Substitutions in a nanobody against a bacterial HEPN domain-containing protein

The site on this bacterial HEPN domain-containing protein posed a problem of mixed chemistry. Its helices placed acidic and basic side chains right beside leucines and valines. A binder had to cover the nonpolar surface while leaving the charged groups access to water or to suitable partners. All structures and binding effects described here were inferred by computation, and none was observed in an experiment.

Target sequence: MGTPPNEAVKYRLQRAEEAYHDALTLAESGGWNSCVNRLYYSCFYAVSALLLKDNLSSPKHTGVRGIFNKEYVRTGIISKDHARLYNDLFERRQEADYGDFVYFEESEISPLLPQVKDLLDSITRILVQD

Starting nanobody sequence: QVQLQESGGGLVQAGGSLRLSCAASGTISKLYAMGWYRQAPGKEREFVAAIVFGLITVYADSVKGRFTISRDNAKNTVYLQMNSLKPEDTAVYYCAVFDILRIRSGEYAYWGQGTQVTVSS

In silico complex, binder last:
């Protein structure tokens, strides 16, 4: 049968942390486009865990972003700085995956590493307060 | 079965620092967190800090910015660096392994024996 809701939330958080760890590894080796991809998915899995805790979901990345903005950002549960980070990574990931001649540099991406970590910590804090 | 051994407690002046260690023996599920709770005389046990999956950290508001939790996965050991200590931090500090979604309650946790931290003015 299906995974209990609490277990599914924990698995999504685990995937978020794994993606973040992979982003750190890619940063060490200078793979900045791939690092951006992993940072995006780290945030996506964490945001998806937050939505799932409240029985919300979408099969589309744009749907997840829409619900996240409506239910958590506009309400003040998640800061506007974290919302801008998520949206920026959403845009950069699409550019890296589908844009021609897109090459991200260390100076553009390295500053995002601690910001994503802070977002993961913030989402986890929200999830455990209930 | 998990056994937890705390160390590093003691007496320290206000403004001082201490580092607590907790060694875990046995197998811990990847879906569990490790962390610290504390209990002052006559008060309820309260959450202090947790580390989840090795990188994600959660702190109680009263210690955020002063305490830092870290984990050495190779040694199966968790550390709590406590800086800028205040008399109100005086408590028995317990290491725990617990469900990441029950951090506040500590329900179904495995507990250590505790280590006393006393902060004098």
């Amino acid at each position: 049968m299906g995974t209990p809701p609490n277990e599914a939330v924990k698995y999504r958080l685990q995937r978020a942390e794994e993606a973040y760890h992979d982003a750190l590894t890619l940063a060490e080796s200078g793979g900045w486009n791939s690092c951006v991809n992993r940072l995006y998915y780290s945030c996506f899995y964490a945001v998806s865990a937050l939505l799932l805790k409240d029985n919300l979901s979408s099969p589309k990345h744009t749907g997840v972003r829409g619900i996240f903005n409506k239910e958590y950002v506009r309400t003040g549960i998640i800061s506007k700085d974290h919302a801008r980070l998520y949206n920026d990574l959403f845009e950069r990931r699409q550019e890296a995956d589908y844009g021609d001649f897109v090459y991200f540099e260390e100076s553009e991406i390295s500053p995002l590493l601690p910001q994503v970590k802070d977002l993961l910590d913030s989402i986890t804090r929200i999830l455990v307060q209930d | 079965q998990v056994q937890l051994q705390e160390s590093g407690g003691g007496l320290v002046q206000a403004g001082g620092s201490l580092r607590l260690s907790c060694a875990a023996s046995g197998t811990i599920s990847k879906l569990y967190a490790m962390g610290w709770y504390r209990q002052a005389p006559g008060k309820e046990r309260e959450f202090v800090a947790a580390i989840v999956f090795g990188l994600i950290t959660v702190y109680a508001d009263s210690v955020k910015g002063r305490f830092t939790i870290s984990r050495d996965n190779a040694k199966n050991t968790v550390y709590l660096q406590m800086n800028s200590l205040k008399p109100e931090d005086t408590a028995v500090y317990y290491c725990a392994v617990f469900d990441i979604l029950r951090i506040r309650s500590g329900e179904y946790a495995y507990w250590g024996q505790g280590t006393q931290v006393t902060v004098s003015s």

Residues are numbered sequentially along each chain, without an antibody numbering scheme. In the starting model, the nanobody's CDR2 loop lay across the target from L13 and E17 to D121 and R125, and framework residue D61 formed a salt bridge with R125. CDR1 reached target K10, while CDR3 covered the region from N6 and K10 to L127 and V128. Each trial made substitutions in the template, meaning the best design so far, and was compared with it.

Trial 1 made D99A in CDR3 and scored far below the template, which was kept. D99 had rested against target K10 and formed a salt bridge with it, although it also sat near the like charge of target E7. The variant could not be placed reliably on the target. Alanine has no carboxylate, so the result suggested that pairing with K10 was worth more than relief from E7.

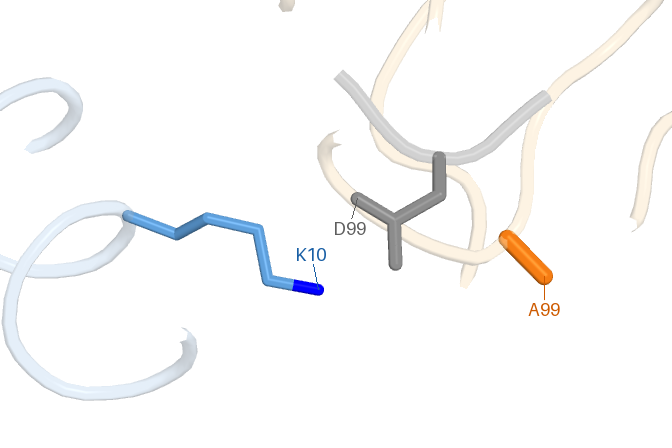
D99A near target K10, with the variant laid onto the earlier design's pose; in the close-ups, old side chains are gray, new ones orange and target residues blue. In every panel, a dashed line is a polar contact in that particular model; a bond that most other predictions lack is treated as absent in the text.

Trial 2 combined G54D and L55E in CDR2, a pair predicted to weaken binding greatly, and both were dropped. G54 had only grazed target E17. L55 had lain against target E17 and H21, with its backbone hydrogen-bonded to K117. No dependable model of the complex emerged. Adding carboxylates beside E17 could have caused repulsion, but that effect could not be separated from the loss of the leucine.

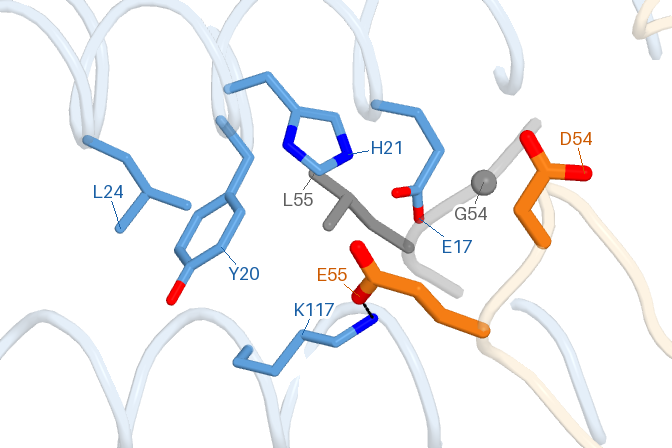
G54D and L55E with target E17, Y20, H21, L24 and K117.

Trial 3 paired L31V in CDR1 with V58L in CDR2 and scored far below the template, so neither was retained. L31 had touched target K10, and V58 had sat against target T124 and R125. The variant's position on the target was uncertain. Both substitutions preserved nonpolar character, which hinted at a problem of size or shape, though the contacts did not reveal at which position.

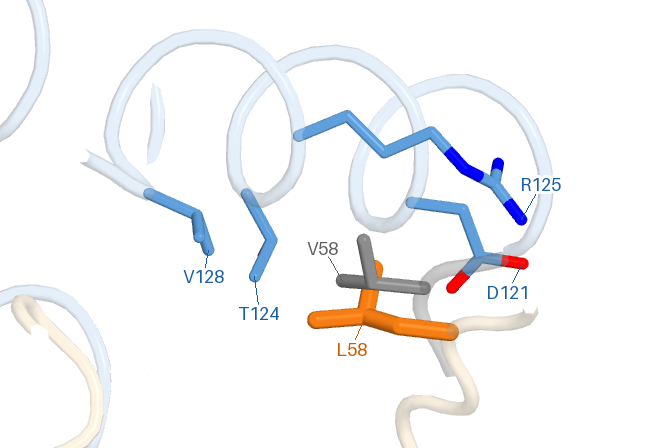
V58L with target D121, T124, R125 and V128.

In trial 4, F53L in CDR2 was predicted to diminish binding sharply, and the template stayed as it was. The F53 ring had spanned target L13, Q14 and E17, whereas the leucine variant found no convincing placement. A flat ring can cover both a leucine and the carbon stems of neighboring polar residues. The smaller, branched side chain probably could not cover the same surface.

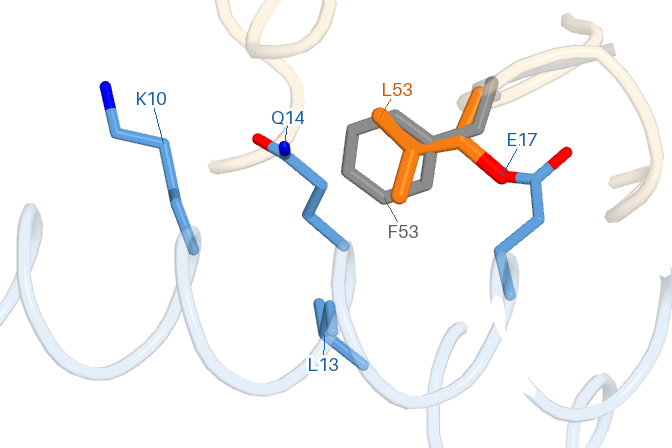
F53L with target K10, L13, Q14 and E17.

Trial 5 tried I103L in CDR3, which scored about level with the template and was not adopted. Isoleucine and leucine each made contact with target V128. This nonpolar contact seemed indifferent to where the side chain branched.

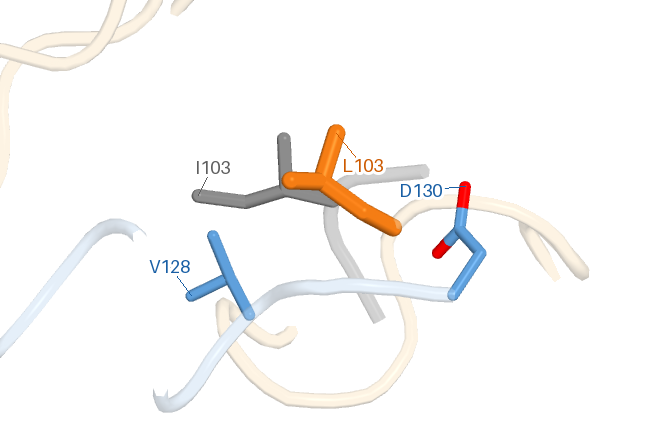
I103L with target V128 and D130.

Trial 6 introduced G54Y in CDR2. It was predicted to strengthen binding and became the new template. Where glycine had scarcely reached target E17, the backbone of Y54 now made a hydrogen bond to it, as did the backbone of nearby I56. Because the gains involved the main chain, tyrosine may have helped by favoring a loop shape that presented amide groups to the carboxylate.

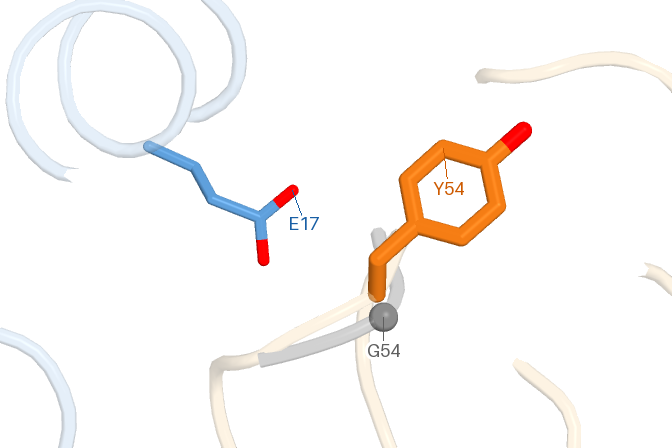
G54Y with target E17.

Trial 7 changed CDR1 with L31F and Y32E, and the variant scored above the template. Both substitutions were carried forward. L31 had touched target K10, but F31 had no persistent contact with the target. Position 32 went the other way: tyrosine had lacked a stable contact, while E32 lay along K10 and formed a salt bridge with it. Binder K64 also lost its unfavorable proximity to target R125. The new charge pair was a plausible source of the gain, although neither substitution was tested alone.

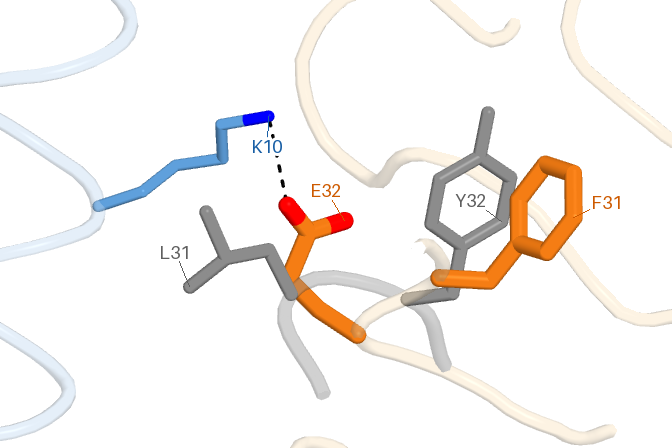
L31F and Y32E near target K10, with the old binder laid onto the new pose.

Trial 8 brought together L55Q in CDR2 and I100T in CDR3. Binding was predicted to weaken greatly, and the pair was discarded. In this template, L55 lay against target E17 and H21 and made backbone hydrogen bonds to E17 and K117, while I100 leaned on target K10. The variant gave no trustworthy complex. Both substitutions made a nonpolar contact more polar, and either could have been costly.

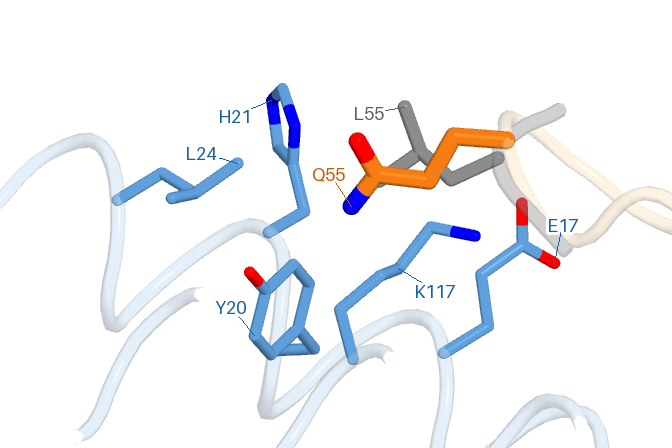
L55Q with target E17, Y20, H21, L24 and K117.

In trial 9, L55G and V58I in CDR2 scored far below the template and were set aside. The modelling could not settle on a bound arrangement. Glycine removed the side chain that had covered target E17 and H21, and it may have loosened the backbone that bonded to E17 and K117. Isoleucine added bulk where V58 had met target T124 and R125. As in trial 3, a larger residue at 58 accompanied a loss without being shown to cause it.

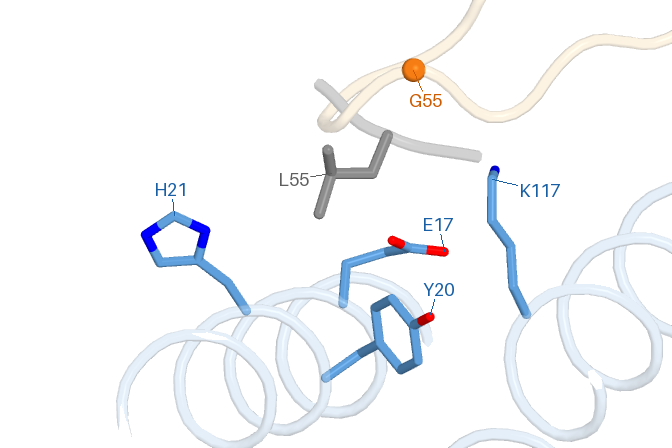
L55G with target E17, Y20, H21 and K117.

Trial 10 made L55R in CDR2 and L101R in CDR3, which were predicted to diminish binding severely and were not kept. The leucines had contacted target E17 and H21, and target N6 and K10, respectively. No credible pose was found with the arginines. Although R55 might have paired with E17, it would also have been near target K117, and R101 would have brought positive charge toward K10.

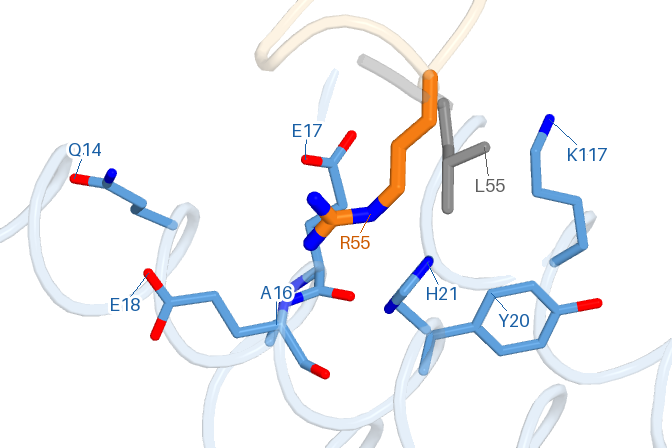
L55R with target E17, Y20, H21, K117 and their neighbors, with the variant laid onto the earlier design's pose.

Trial 11 combined L55F in CDR2 with I100L in CDR3 and left predicted binding essentially unchanged, so the template was retained. F55 preserved the backbone bonds to target E17 and K117 and extended the side-chain contact from E17 and H21 to Y20 and K117. Position 100 shifted from target K10 to V128. Binder Y54 came to rest against E17, but I56 lost its backbone bond to that residue. Position 55 evidently had room for a ring, and the gains and losses may have cancelled.

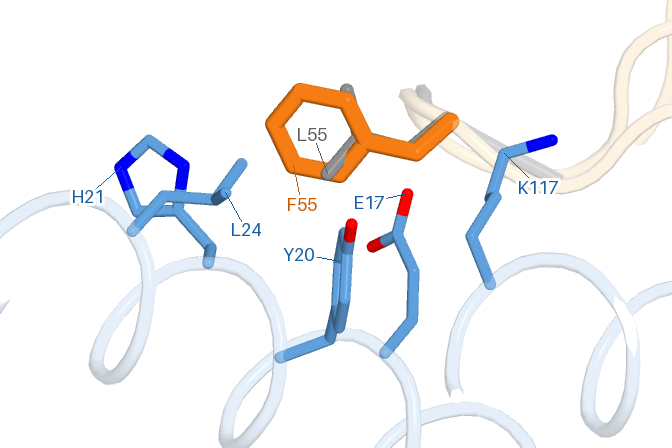
L55F with target E17, Y20, H21, L24 and K117.

For trial 12, the substitutions were L55G in CDR2 and I100N in CDR3. The variant scored far below the template and was rejected. It had no well-defined position on the target, having lost both the leucine against target E17 and H21 and the isoleucine against K10. Together with trials 8 and 11, this suggested a need for nonpolar bulk at one or both positions.

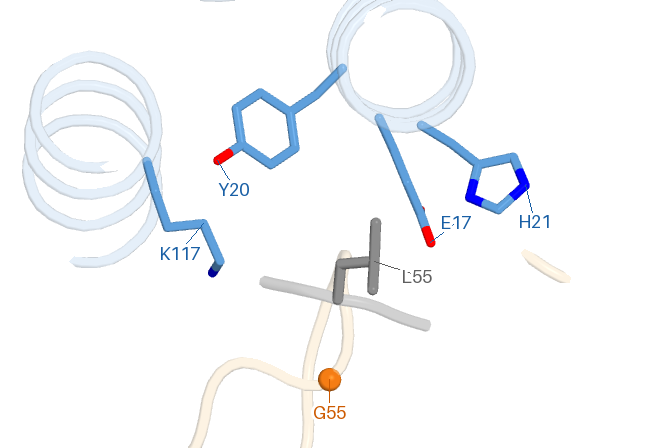
L55G with target E17, Y20, H21 and K117.

Trial 13 made I100L and L101F in CDR3. The pair was predicted to boost binding and entered the template. L100 kept the contact with target K10 and added V128. In this template L101 had touched target N6 and K10, and F101 reached V9 and L127 as well. The adjacent side chains thus linked nonpolar patches from distant parts of the target sequence, which probably buried more hydrophobic surface. I100L had brought no net gain alongside L55F, but that different pairing could not establish F101 as the sole cause.

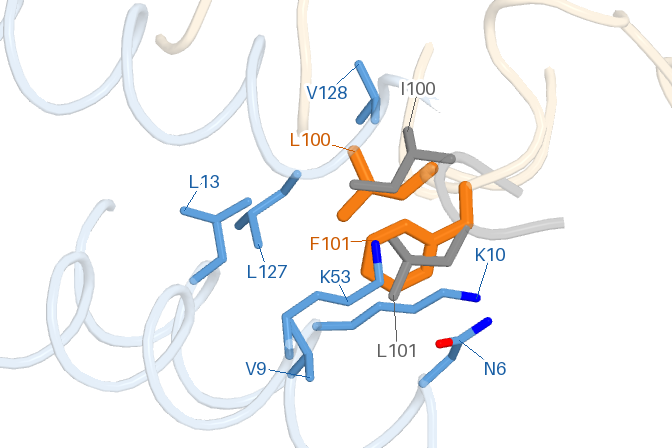
I100L and L101F with target N6, V9, K10, L13, K53, L127 and V128.

Trial 14 paired F53M with T57H in CDR2. A large weakening of binding was predicted, and the template did not change. F53 had covered target L13, Q14 and E17, and T57 had hydrogen-bonded to target D121 through both backbone and side chain. The variant could not be docked with any certainty. Losing the ring echoed trial 4, though replacing the small hydroxyl-bearing threonine with histidine could also have disrupted the bonds to D121.

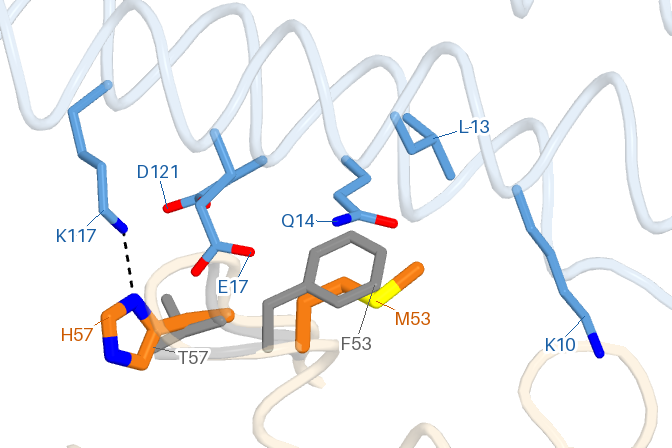
F53M and T57H with target K10, L13, Q14, E17, K117 and D121.

In trial 15, F101N in CDR3 scored below the template, and phenylalanine was kept. Asparagine still touched target K10, and it gained contact with P5 and a hydrogen bond to that residue's backbone. However, it gave up target N6, V9 and L127. The new polar bond apparently did not compensate for the surface that the ring had covered.

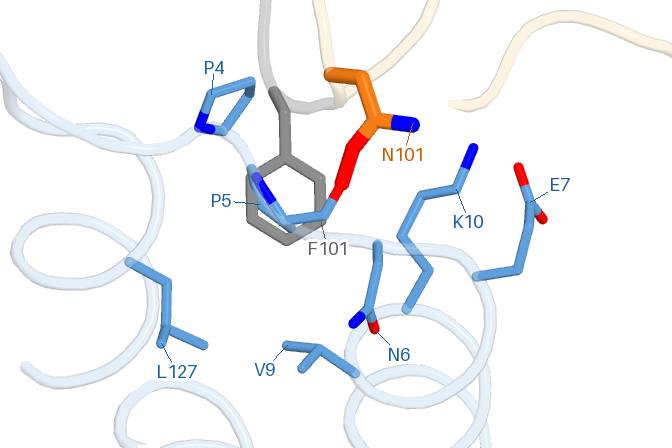
F101N with target P5, N6, V9, K10, L127 and their neighbors.

Trial 16 combined F53V in CDR2 with D99E in CDR3 and was predicted to diminish binding markedly. Neither was carried forward. The complex was too uncertain for new contacts to be read. Valine offered much less surface to target L13, Q14 and E17 than the ring had, while glutamate kept the charge that had paired with target K10 but on a longer side chain. Since replacing F53 alone had already been so costly, this trial said little about D99E.

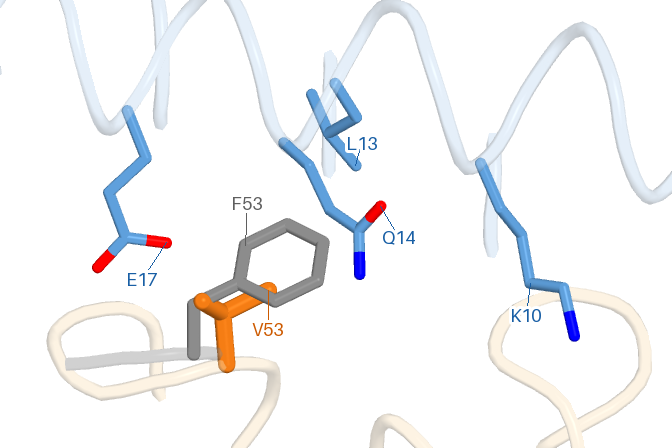
F53V with target K10, L13, Q14 and E17.

Trial 17 made R104M in CDR3, which was predicted to strengthen binding and became the template. R104 had formed a salt bridge with target D130, whereas M104 settled against target V128. Binder L100 also gained contact with target L13, and V58 lost contact with T124. A salt bridge to the target's last residue may have been exposed and mobile, and so worth less than added nonpolar contact.

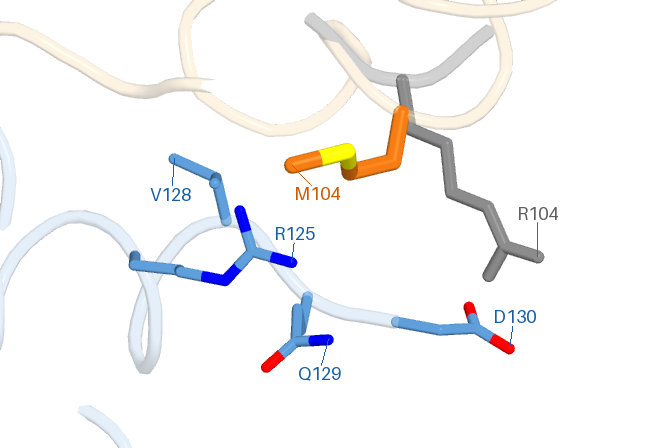
R104M with target R125, V128, Q129 and D130.

This design was the best overall. It carried L31F, Y32E, G54Y, I100L, L101F and R104M, scored far above the starting nanobody, and had a confidently modelled interface.

Final nanobody sequence: QVQLQESGGGLVQAGGSLRLSCAASGTISKFEAMGWYRQAPGKEREFVAAIVFYLITVYADSVKGRFTISRDNAKNTVYLQMNSLKPEDTAVYYCAVFDLFRIMSGEYAYWGQGTQVTVSS

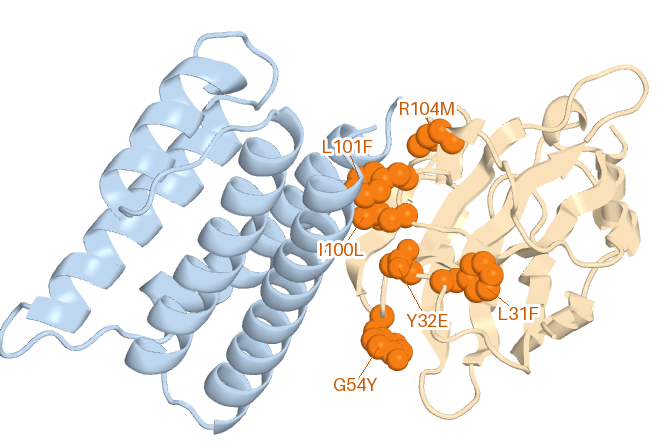
The whole final complex, with the target in pale blue, the binder in pale orange and the side chains that differ from the start as orange spheres.

The predictions favored a binder that surrounded target K10 with both kinds of chemistry: carboxylates at binder positions 32 and 99 for its charged tip, and nonpolar residues at 100 and 101 for its stem. They also favored hydrophobic cover nearby, with L100 on target L13 and V128, M104 on V128, and F101 on target N6, V9 and K53.

In CDR2, they favored phenylalanine at 53 over target L13, Q14 and E17, and leucine or possibly phenylalanine at 55 against H21. Target E17 was met by the backbone of binder residues 54 to 56, an arrangement that improved with tyrosine at 54. The best design also kept T57 bonded to target D121, and V58, the Y59 backbone and D61 engaged with target R125.

The clearest things to avoid, according to the predictions, were trading the ring at 53 for an aliphatic side chain, removing the charge at 99, and placing a small polar residue at 101. Glycine or polar and charged residues at 55, polar residues at 100, histidine at 57 and larger residues at 58 also appeared only in low-scoring variants, but always with a second substitution, so those cautions were less certain.